# Editing an antibody Fv against a Devosia cupin domain

A glutamate, set between a serine and a pair of prolines in a surface loop, was the most distinctive residue of the site. The target was a Cupin 2 conserved barrel domain-containing protein from an unclassified Devosia, and the binder was an antibody Fv. All structures and binding effects described here were computed, and none was measured in a laboratory.

Target sequence: MPKIDNSQPAGFDIPGVRFTPIASPSRGSSETGVWRARVEPGHEGVRHHMTREEIIVAVGGEGFVRTERGSEALKPGDAYAVPAFTEFELVAAPDVAFEVMVVLPVGGRAVVGSEPPFVPPWSA

Starting Fv: VH: QVQLVQSGAEVKKPGSSVKVSCKVSGGTLYFFATNWVRQAPGQGLEWMGRIFLILNTTNYAQKFQGRVTITADESTSTAYMELSSLRSEDTAVYYCARHGYGSGLAIWGQGTMVTVSS VL: DIQMTQSPSSLSASVGDRVTITCQASQDISDKLNWYQHKPGKAPNLLISDATSLQTGVPSRFSGSGSGTHFTFTISSLQPEDIATYYCQHNDDTSPTTFGQGTKLEIK

Structure prediction before any mutation:
Amino acid sequence: MPKIDNSQPAGFDIPGVRFTPIASPSRGSSETGVWRARVEPGHEGVRHHMTREEIIVAVGGEGFVRTERGSEALKPGDAYAVPAFTEFELVAAPDVAFEVMVVLPVGGRAVVGSEPPFVPPWSA
Amino acid sequence: QVQLVQSGAEVKKPGSSVKVSCKVSGGTLYFFATNWVRQAPGQGLEWMGRIFLILNTTNYAQKFQGRVTITADESTSTAYMELSSLRSEDTAVYYCARHGYGSGLAIWGQGTMVTVSS
Amino acid sequence: DIQMTQSPSSLSASVGDRVTITCQASQDISDKLNWYQHKPGKAPNLLISDATSLQTGVPSRFSGSGSGTHFTFTISSLQPEDIATYYCQHNDDTSPTTFGQGTKLEIK
């Protein structure tokens, strides 16, 4: 399968977080989505769940995956596998941005509270 | 710490339009629907519509279809509700509100009084 | 559209009384029923979400029950500060939301 050229990356800038697509149906993959997320300190986390398993790989800074059962610190090289339908949020450590690579099967949807499920635009 | 801060009171003539703003402070507009609800004097609460930016959807109550337009500006974290062809019965307090993590509207703006008089 | 009918439309009770307000939906809405308190000059205040879930900071004298088409809101021991209008609200994330007509609560 061909190389995915990310020399001119798209970005989704939302207050407190930036998403950068890497692989998705619109970017050369058919079954697996991959994107980067950069989470800034000092902003409200967004508690949500995914309809498919999501793997979070820390690649920069330091932060936490917060669930109902507590917080798990991640530093570069650590990974966290979030089961489908498990509420979580990503939180940066104080004073340092938290950078992760995120892996999700194509067609996975996010659910925030009681809002309708949606395919993240950075995975489409 | 998330707050919804609305624009100030307005006095309007019949036939004109009003546009009320709702700025999200301490949070994000993008991942939550912003709802608009009004209450006229002596009346109950009345849902007008909502906008949900991540899905790019807008829904209106049938009563207001054709007169209400709900928009948002992500760069300023501000939602807007515009009501046109104003009548005296549109005199009301207009609220923006959004869900918490249940189906209830947990976070409300302070309200904007709109008075329609000739 | 789903119709929400509250009962009673107004109510007068004494401090310490148990107060019950009901809400009927025109069709099955599962547990998607919320209760609000609304005082003059203030924004509505969500008390109970999803039929039974008490919101943070809401006194334990408030409670909700029911599912399907019949829902009940209860104040176990009425306090002077509970003077308000109370609304039920159906909210389904795919359809227009609907408020009941309200129940005006006064203290004798």
């Amino acid at each position: 399968m061909p190389k995915i050229d990310n020399s001119q990356p798209a970005g989704f800038d939302i207050p407190g977080v930036r998403f950068t697509p890497i692989a998705s149906p619109s970017r050369g993959s058919s079954e697996t989505g991959v994107w980067r997320a950069r989470v800034e300190p000092g902003h409200e986390g967004v508690r949500h769940h995914m309809t498919r398993e999501e793997i979070i790989v820390a690649v920069g800074g330091e932060g936490f995956v917060r669930t109902e059962r507590g917080s798990e610190a991640l530093k570069p090289g650590d990974a966290y596998a979030v089961p489908a339908f498990t509420e979580f949020e990503l939180v940066a450590a104080p004073d340092v941005a938290f950078e992760v690579m995120v892996v999700l099967p194509v067609g996975g949807r996010a659910v925030v509270g009681s809002e309708p499920p949606f395919v993240p635009p950075w995975s489409a | 710490q998330v707050q919804l801060v609305q624009s100030g009171a307005e006095v309007k003539k019949p036939g004109s339009s009003v546009k009320v703003s709702c700025k999200v402070s301490g949070g994000t507009l993008y991942f939550f629907a912003t709802n608009w609800v009004r209450q006229a004097p002596g009346q109950g609460l009345e849902w007008m519509g909502r906008i949900f930016l991540i899905l790019n959807t807008t829904n209106y109550a049938q009563k207001f279809q054709g007169r209400v337009t709900i928009t948002a500006d992500e760069s300023t974290s501000t939602a807007y509700m515009e009501l046109s062809s104003l009548r005296s019965e549109d005199t009301a307090v207009y609220y923006c509100a959004r869900h918490g993590y249940g189906s209830g509207l947990a976070i409300w703006g302070q309200g904007t009084m709109v008075t329609v008089s000739s | 559209d789903i119709q929400m009918t509250q009962s009673p439309s107004s109510l007068s009770a004494s401090v310490g009384d148990r107060v019950t307000i009901t809400c009927q939906a025109s069709q099955d809405i599962s547990d998607k029923l919320n209760w609000y308190q609304h005082k003059p000059g203030k924004a509505p205040n969500l008390l109970i979400s999803d039929a039974t879930s008490l919101q943070t900071g809401v006194p334990s004298r408030f409670s909700g029950s029911g599912s399907g088409t019949h829902f009940t809101f209860t104040i176990s021991s009425l306090q002077p500060e509970d003077i308000a209008t109370y609304y039920c609200q159906h909210n389904d994330d795919t359809s227009p939301t609907t408020f009941g007509q309200g129940t005006k609560l006064e203290i004798k």

Numbering ran sequentially along each chain rather than by an antibody scheme. Binder residues are marked VH or VL, and unmarked residues belong to the target. Each round edited the parent sequence, meaning the best design up to that point.

In the starting model, VH CDR-H1 lay against a hydrophobic surface including Ile14, Val46, Phe118 and Trp122. CDR-H2 covered Pro116, Phe118 and Pro121, while CDR-H3 reached Arg47, Ser114 and the loop glutamate, Glu115.

## Round 1

VH p.Gly100Arg + VL p.Asp93Gln, compared with the parent sequence, was predicted to reduce affinity greatly. VH Gly100 in CDR-H3 had only grazed Gly113, while VL Asp93 in CDR-L3 had rested on Glu115 and Pro116. The variant could not be placed with confidence. Arginine may have needed more room than glycine left, but the edits were not separated. Neither was kept.

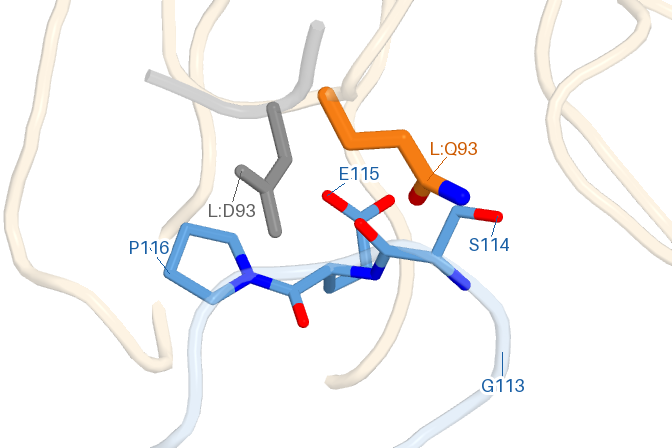
VL p.Asp93Gln overlaid on the parent pose near Ser114, Glu115 and Pro116, with the old side chain gray, the new one orange and target residues blue. These views use one predicted model apiece and draw its polar contacts as dashes; the text counts only contacts that most of the models share.

## Round 2

VH p.Gly26Asn + VH p.Tyr101Asp on the target: a large predicted impairment. VH Gly26 in CDR-H1 had brushed Glu44, and VH Tyr101 in CDR-H3 had packed against Arg47 and hydrogen-bonded to its backbone. No reliable pose emerged, and the parent stood. Aspartate could in principle pair with arginine, but it lacks tyrosine's reach and flat surface, which may have mattered more.

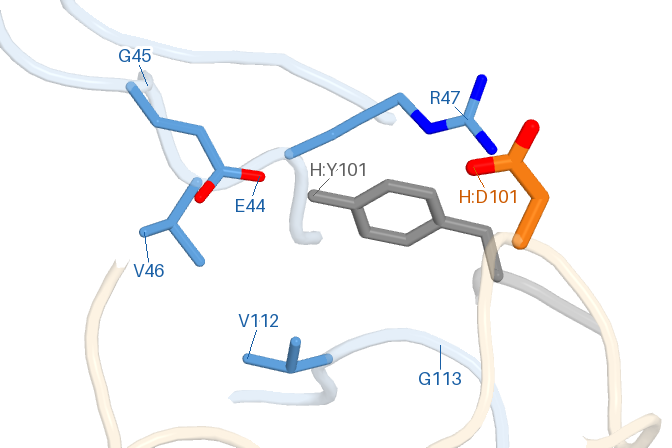
VH p.Tyr101Asp overlaid on the parent pose near Val46, Arg47 and Gly113.

## Round 3

Against the parent sequence, the VH p.Phe32Pro + VH p.Phe52Tyr variant lost heavily on predicted affinity. VH Phe32 in CDR-H1 had covered Val46 and Val112, and VH Phe52 in CDR-H2 had lain against Glu115 and Pro116. Proline removes an aromatic ring and constrains the backbone, whereas tyrosine adds a hydroxyl to accommodate. Either could explain the uncertain pose, and both were dropped.

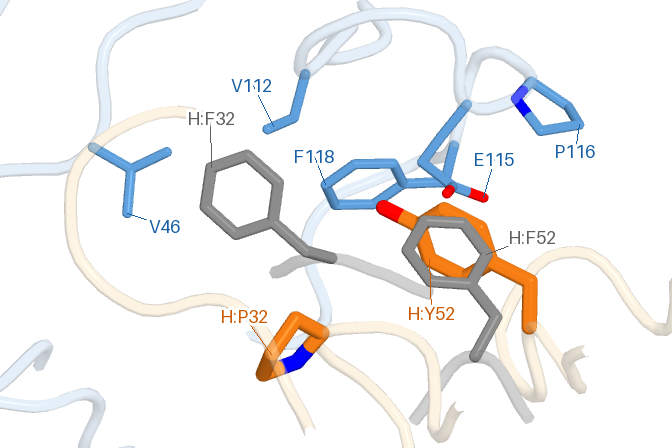
VH p.Phe32Pro + VH p.Phe52Tyr with Val46, Val112, Glu115 and Pro116.

## Round 4

VH p.Ala33His + VL p.Asp93Lys was predicted to bind far more weakly than the parent sequence. VH Ala33 in CDR-H1 had hydrogen-bonded to Glu115 through its backbone, and a bulky ring there may have obstructed that approach. Lysine at VL 93 offered a charge complementary to Glu115, but no dependable complex was obtained to show a pairing. The edits were discarded.

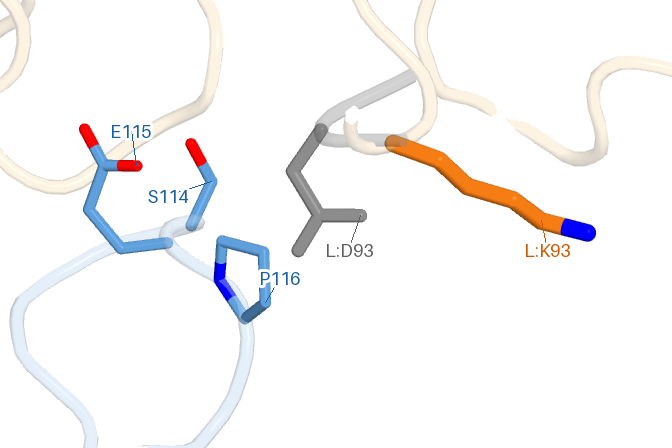
VL p.Asp93Lys beside Ser114, Glu115 and Pro116.

## Round 5

VH p.Phe32Leu + VH p.Phe52Trp on the target: probable impairment, and a severe one. Both positions stayed hydrophobic, but the side chain facing Val46 and Val112 shrank while the one facing Glu115 and Pro116 grew. The variant found no convincing pose, suggesting that shape mattered at one or both positions. The parent was retained.

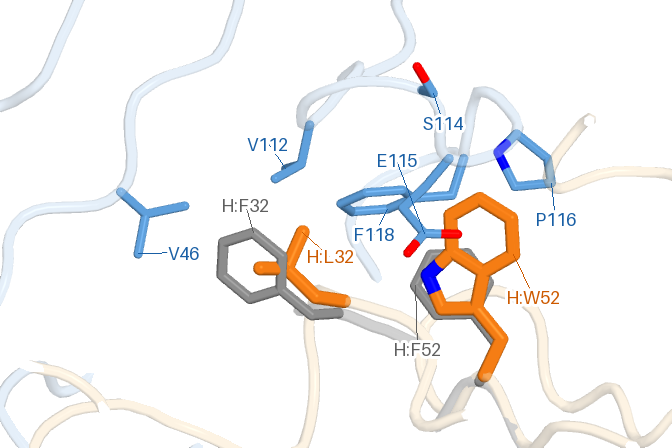
VH p.Phe32Leu + VH p.Phe52Trp overlaid on the parent pose near Val46, Val112, Glu115 and Pro116.

## Round 6

Against the parent sequence, the VH p.Gly27Glu + VH p.Phe52Leu variant lost on predicted affinity. In CDR-H1, VH Gly27 had skimmed Glu44, and its replacement skimmed Val46 instead. VH Leu52 still met Glu115 but lost Pro116, consistent with a flat ring suiting proline better.

Elsewhere, VH Phe31 gained Val112 but left Phe19, VH Tyr30 left Trp122, and VH Tyr101 lost its hydrogen bond to Arg47. Neither edit was carried forward.

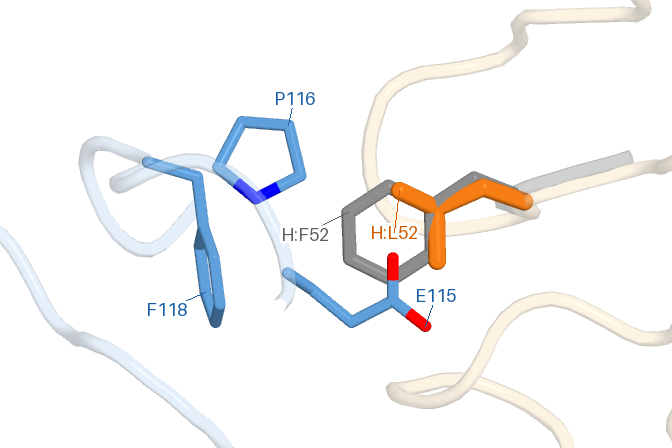
VH p.Phe52Leu with Glu115, Pro116 and Phe118.

## Round 7

VH p.Gly26Glu + VH p.Phe32Met, compared with the parent sequence, was predicted to reduce affinity sharply. The first edit put an acid where glycine had lightly touched Glu44, possibly causing repulsion. The second replaced the rigid ring on Val46 and Val112 with a flexible chain. The binding mode became uncertain, leaving the cause unresolved and the parent unchanged.

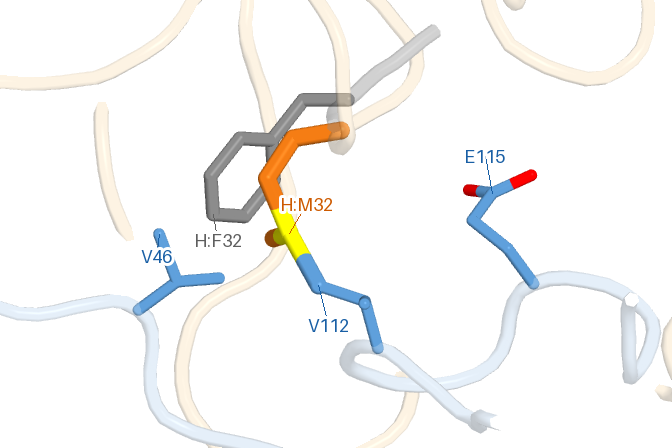
VH p.Phe32Met with Val46, Val112 and Glu115.

## Round 8

VH p.Thr28Trp + VH p.Ala33Gln on the target: a major predicted impairment. VH Thr28 in CDR-H1 had made glancing contact with Ile14, Glu44 and Val46, and VH Ala33 had supplied the backbone hydrogen bond to Glu115. Both replacements were larger and may have crowded the loop. No trustworthy pose was found, and the pair was set aside.

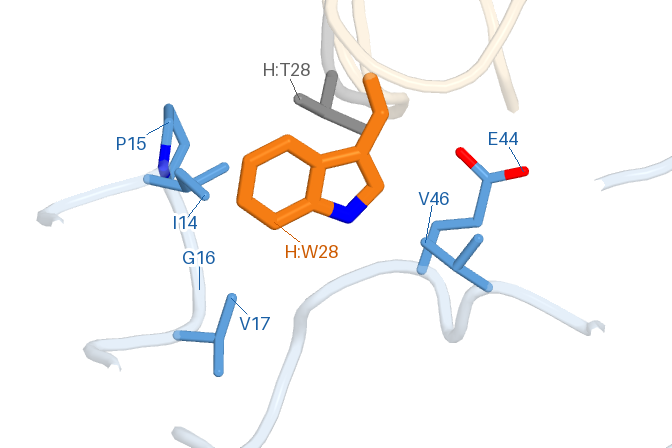
VH p.Thr28Trp overlaid on the parent pose near Ile14, Pro15, Glu44 and Val46.

## Round 9

Against the parent sequence, the VH p.Phe52Trp variant lost by a wide margin on predicted affinity. This edit alone was enough to leave the pose unresolved, so it could also account for round 5. The space against Glu115 and Pro116 apparently fitted phenylalanine but not the larger indole ring. VH Phe52 stayed.

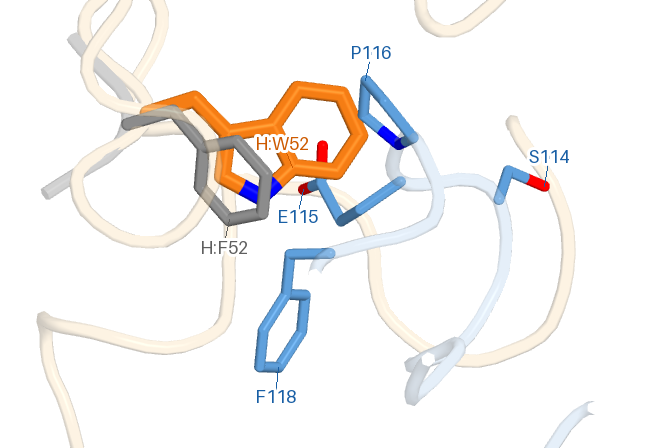
VH p.Phe52Trp overlaid on the parent pose near Glu115, Pro116 and Phe118.

## Round 10

VH p.Phe52Leu + VH p.Leu55Tyr was predicted to reduce affinity substantially relative to the parent sequence. Both original CDR-H2 residues had packed against Pro116, with VH Leu55 also reaching Phe118. The variant had no credible pose and was dropped. Because VH Leu52 had allowed a pose in round 6, the bulkier VH Tyr55 may have added to the damage, although it was not tested alone.

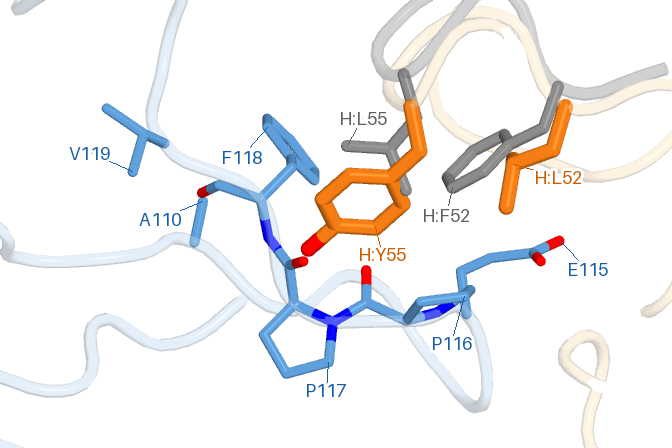
VH p.Phe52Leu + VH p.Leu55Tyr overlaid on the parent pose near Glu115, Pro116, Pro117 and Phe118.

## Round 11

VH p.His99Lys + VL p.Asp93His on the target: a large predicted improvement. VH His99 in CDR-H3 had simply packed against Glu115. Lysine kept that contact, formed a salt bridge with Glu115, and hydrogen-bonded to both the side chain and backbone of Ser114. VL His93 retained Pro116 and exchanged contact with Glu115 for a hydrogen bond to the Ser114 backbone.

Adding a positive charge and removing a negative one plausibly suited this acidic loop, though the credit could not be divided. The gain came despite VH Tyr30 leaving Trp122 and VH Phe31 leaving Phe19. This variant became the parent sequence.

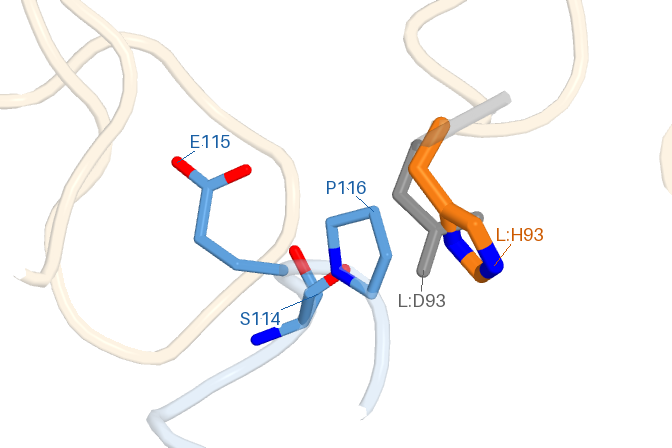
VL p.Asp93His beside Ser114, Glu115 and Pro116.

## Round 12

Against the parent sequence, the VH p.Gly102Thr + VL p.Asn91Asp variant won on predicted affinity. VH Gly102 in CDR-H3 had made a backbone hydrogen bond to Ser114, which threonine only grazed. VL 91 in CDR-L3 had no persistent target contact before or after. VH Lys99 also lost its packing against Glu115, and VH Tyr101 lost its packing against Gly113. The contacts did not explain the gain. Both edits were carried forward.

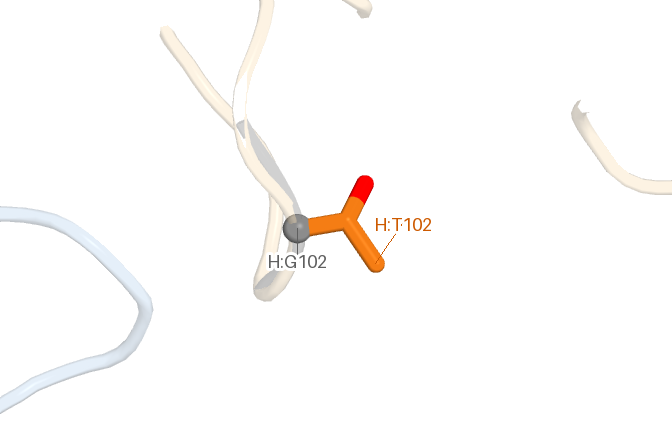
VH p.Gly102Thr, with no target residue near enough to be drawn.

## Round 13

VH p.Lys99His + VH p.Thr102Gly, compared with the parent sequence, was predicted to reduce affinity greatly. These reversions restored the starting VH while leaving VL Asp91 and VL His93 in place, and the complex could no longer be modelled reliably. Losing the hydrogen bonds from VH Lys99 to Ser114 was a plausible cause, since VH Thr102 had made little contact. The two VL edits were evidently insufficient by themselves, and the parent stood.

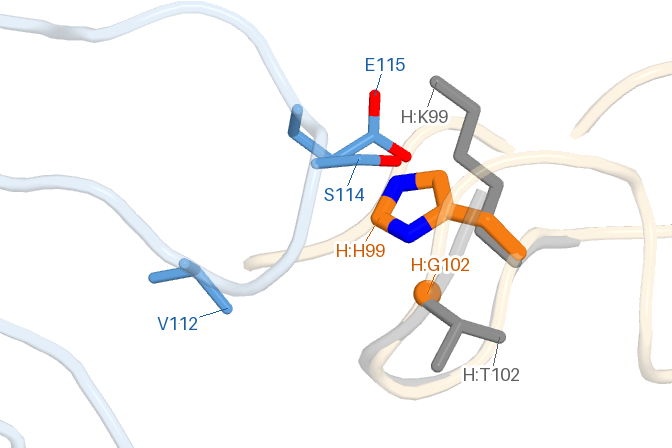
VH p.Lys99His + VH p.Thr102Gly overlaid on the parent pose near Val112, Ser114 and Glu115.

## Round 14

VH p.Phe52Lys on the target: probable impairment, by a wide margin. Lysine formed a salt bridge with Glu115 in place of the ring's packing against Glu115 and Pro116. VH Gly100 gained backbone hydrogen bonding to Ser114, and VH Lys99 packed against that serine but lost the bond to its side chain. VH Leu55 lost Pro116, and VH Tyr101 lost its bond to Arg47.

A new charge pair apparently could not replace a well-fitted ring, and the edit was rejected.

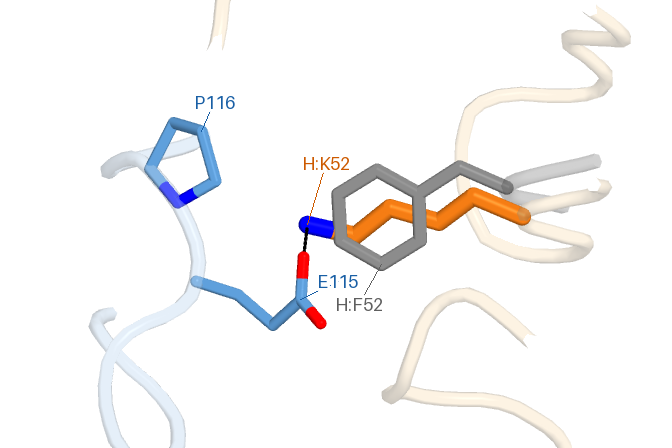
VH p.Phe52Lys with Glu115 and Pro116.

## Round 15

Against the parent sequence, the VH p.Ile54Val variant came out ahead on predicted affinity. In the parent, VH Ile54 in CDR-H2 had packed against Phe118, Pro121 and Trp122. Valine, shorter by one carbon, kept Phe118 and Pro121 but gave up Trp122. It may have sat more comfortably on this hydrophobic surface, though the contacts alone did not account for the gain. The variant became the parent sequence.

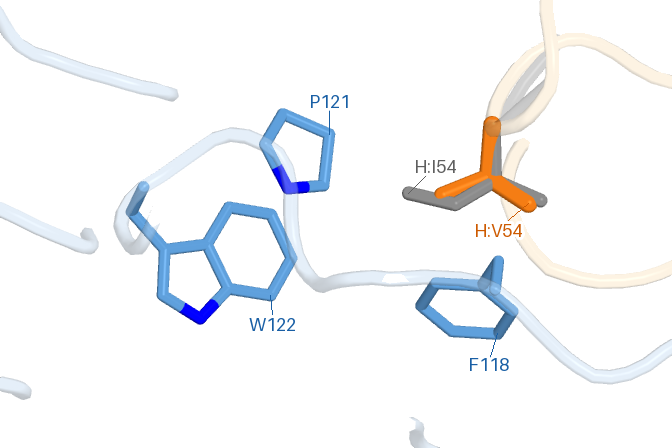
VH p.Ile54Val with Phe118, Pro121 and Trp122.

## Round 16

VH p.Phe31Thr + VH p.Tyr101Gly was predicted to bind much more weakly than the parent sequence. VH Phe31 in CDR-H1 had sat among Ile14, Val46, Val112, Phe118 and Trp122, a space that small, polar threonine was unlikely to fill. Glycine at VH 101 removed the side chain that had engaged Arg47. With both rings gone, no pose was well supported, and neither edit was kept.

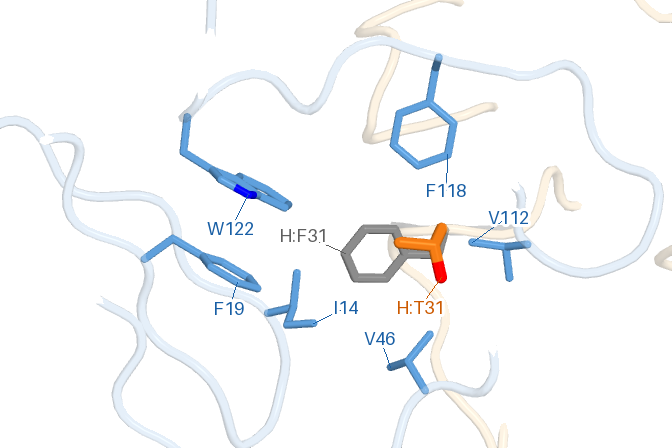
VH p.Phe31Thr with Ile14, Val46, Val112, Phe118 and Trp122.

## Round 17

VH p.Tyr101Phe on the target: probable impairment. Phenylalanine still packed against Arg47 and also met Gly113, but the hydrogen bond to the Arg47 backbone disappeared. Since only the hydroxyl had been removed, that bond probably contributed more than the added packing. VH Tyr101 was retained.

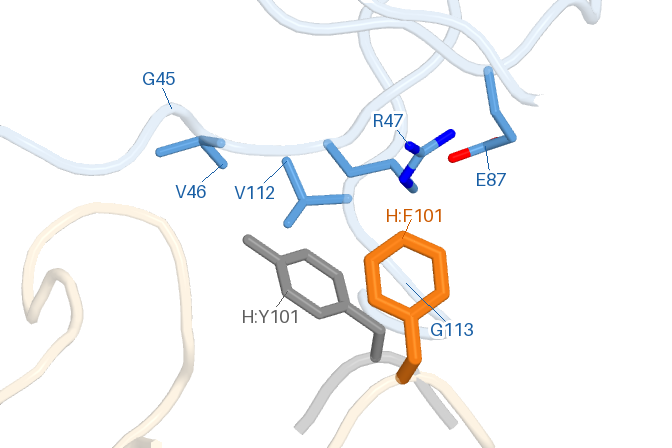
VH p.Tyr101Phe with Val46, Arg47 and Gly113.

## What the predictions favored

The best design was the round 15 variant, carrying VH p.Ile54Val + VH p.His99Lys + VH p.Gly102Thr + VL p.Asn91Asp + VL p.Asp93His. Its interface was modelled with confidence, and its predicted affinity was far better than that of the starting Fv.

Final Fv: VH: QVQLVQSGAEVKKPGSSVKVSCKVSGGTLYFFATNWVRQAPGQGLEWMGRIFLVLNTTNYAQKFQGRVTITADESTSTAYMELSSLRSEDTAVYYCARKGYTSGLAIWGQGTMVTVSS VL: DIQMTQSPSSLSASVGDRVTITCQASQDISDKLNWYQHKPGKAPNLLISDATSLQTGVPSRFSGSGSGTHFTFTISSLQPEDIATYYCQHDDHTSPTTFGQGTKLEIK

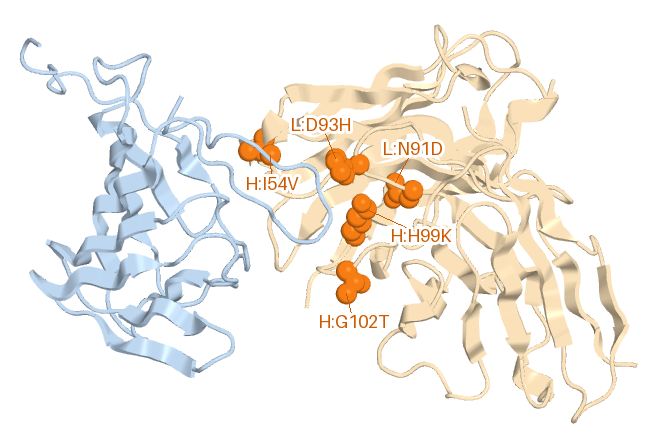
The whole final complex, with the target pale blue, the binder pale orange and side chains that differ from the start as orange spheres.

The predictions favored aromatic side chains at VH 30, 31 and 32 over the surface formed by Ile14, Val46, Val112, Phe118 and Trp122, although none was tested alone. Against Glu115 and Pro116 they favored phenylalanine at VH 52, where tryptophan and lysine each did far worse. Beside it, compact aliphatic residues suited the site: valine at VH 54 on Phe118 and Pro121, and leucine at VH 55 on Pro116 and Phe118.

The favored polar contacts were specific. VH Tyr101 bonded to the Arg47 backbone, the backbone of the small VH Ala33 bonded to Glu115, and VH Lys99 bonded to Ser114. In the final model that lysine no longer showed its salt bridge, and its partner edit, VL His93, simply packed against Pro116. VH Thr102 and VL Asp91 helped as a pair for reasons that remained unclear.

The predictions disfavored removing the aromatic rings or the VH Tyr101 hydroxyl, and trading fitted packing for a salt bridge. Enlarging the small residues at VH 26, 27, 28, 33 and 100 also accompanied predicted losses, although that evidence came only from paired edits.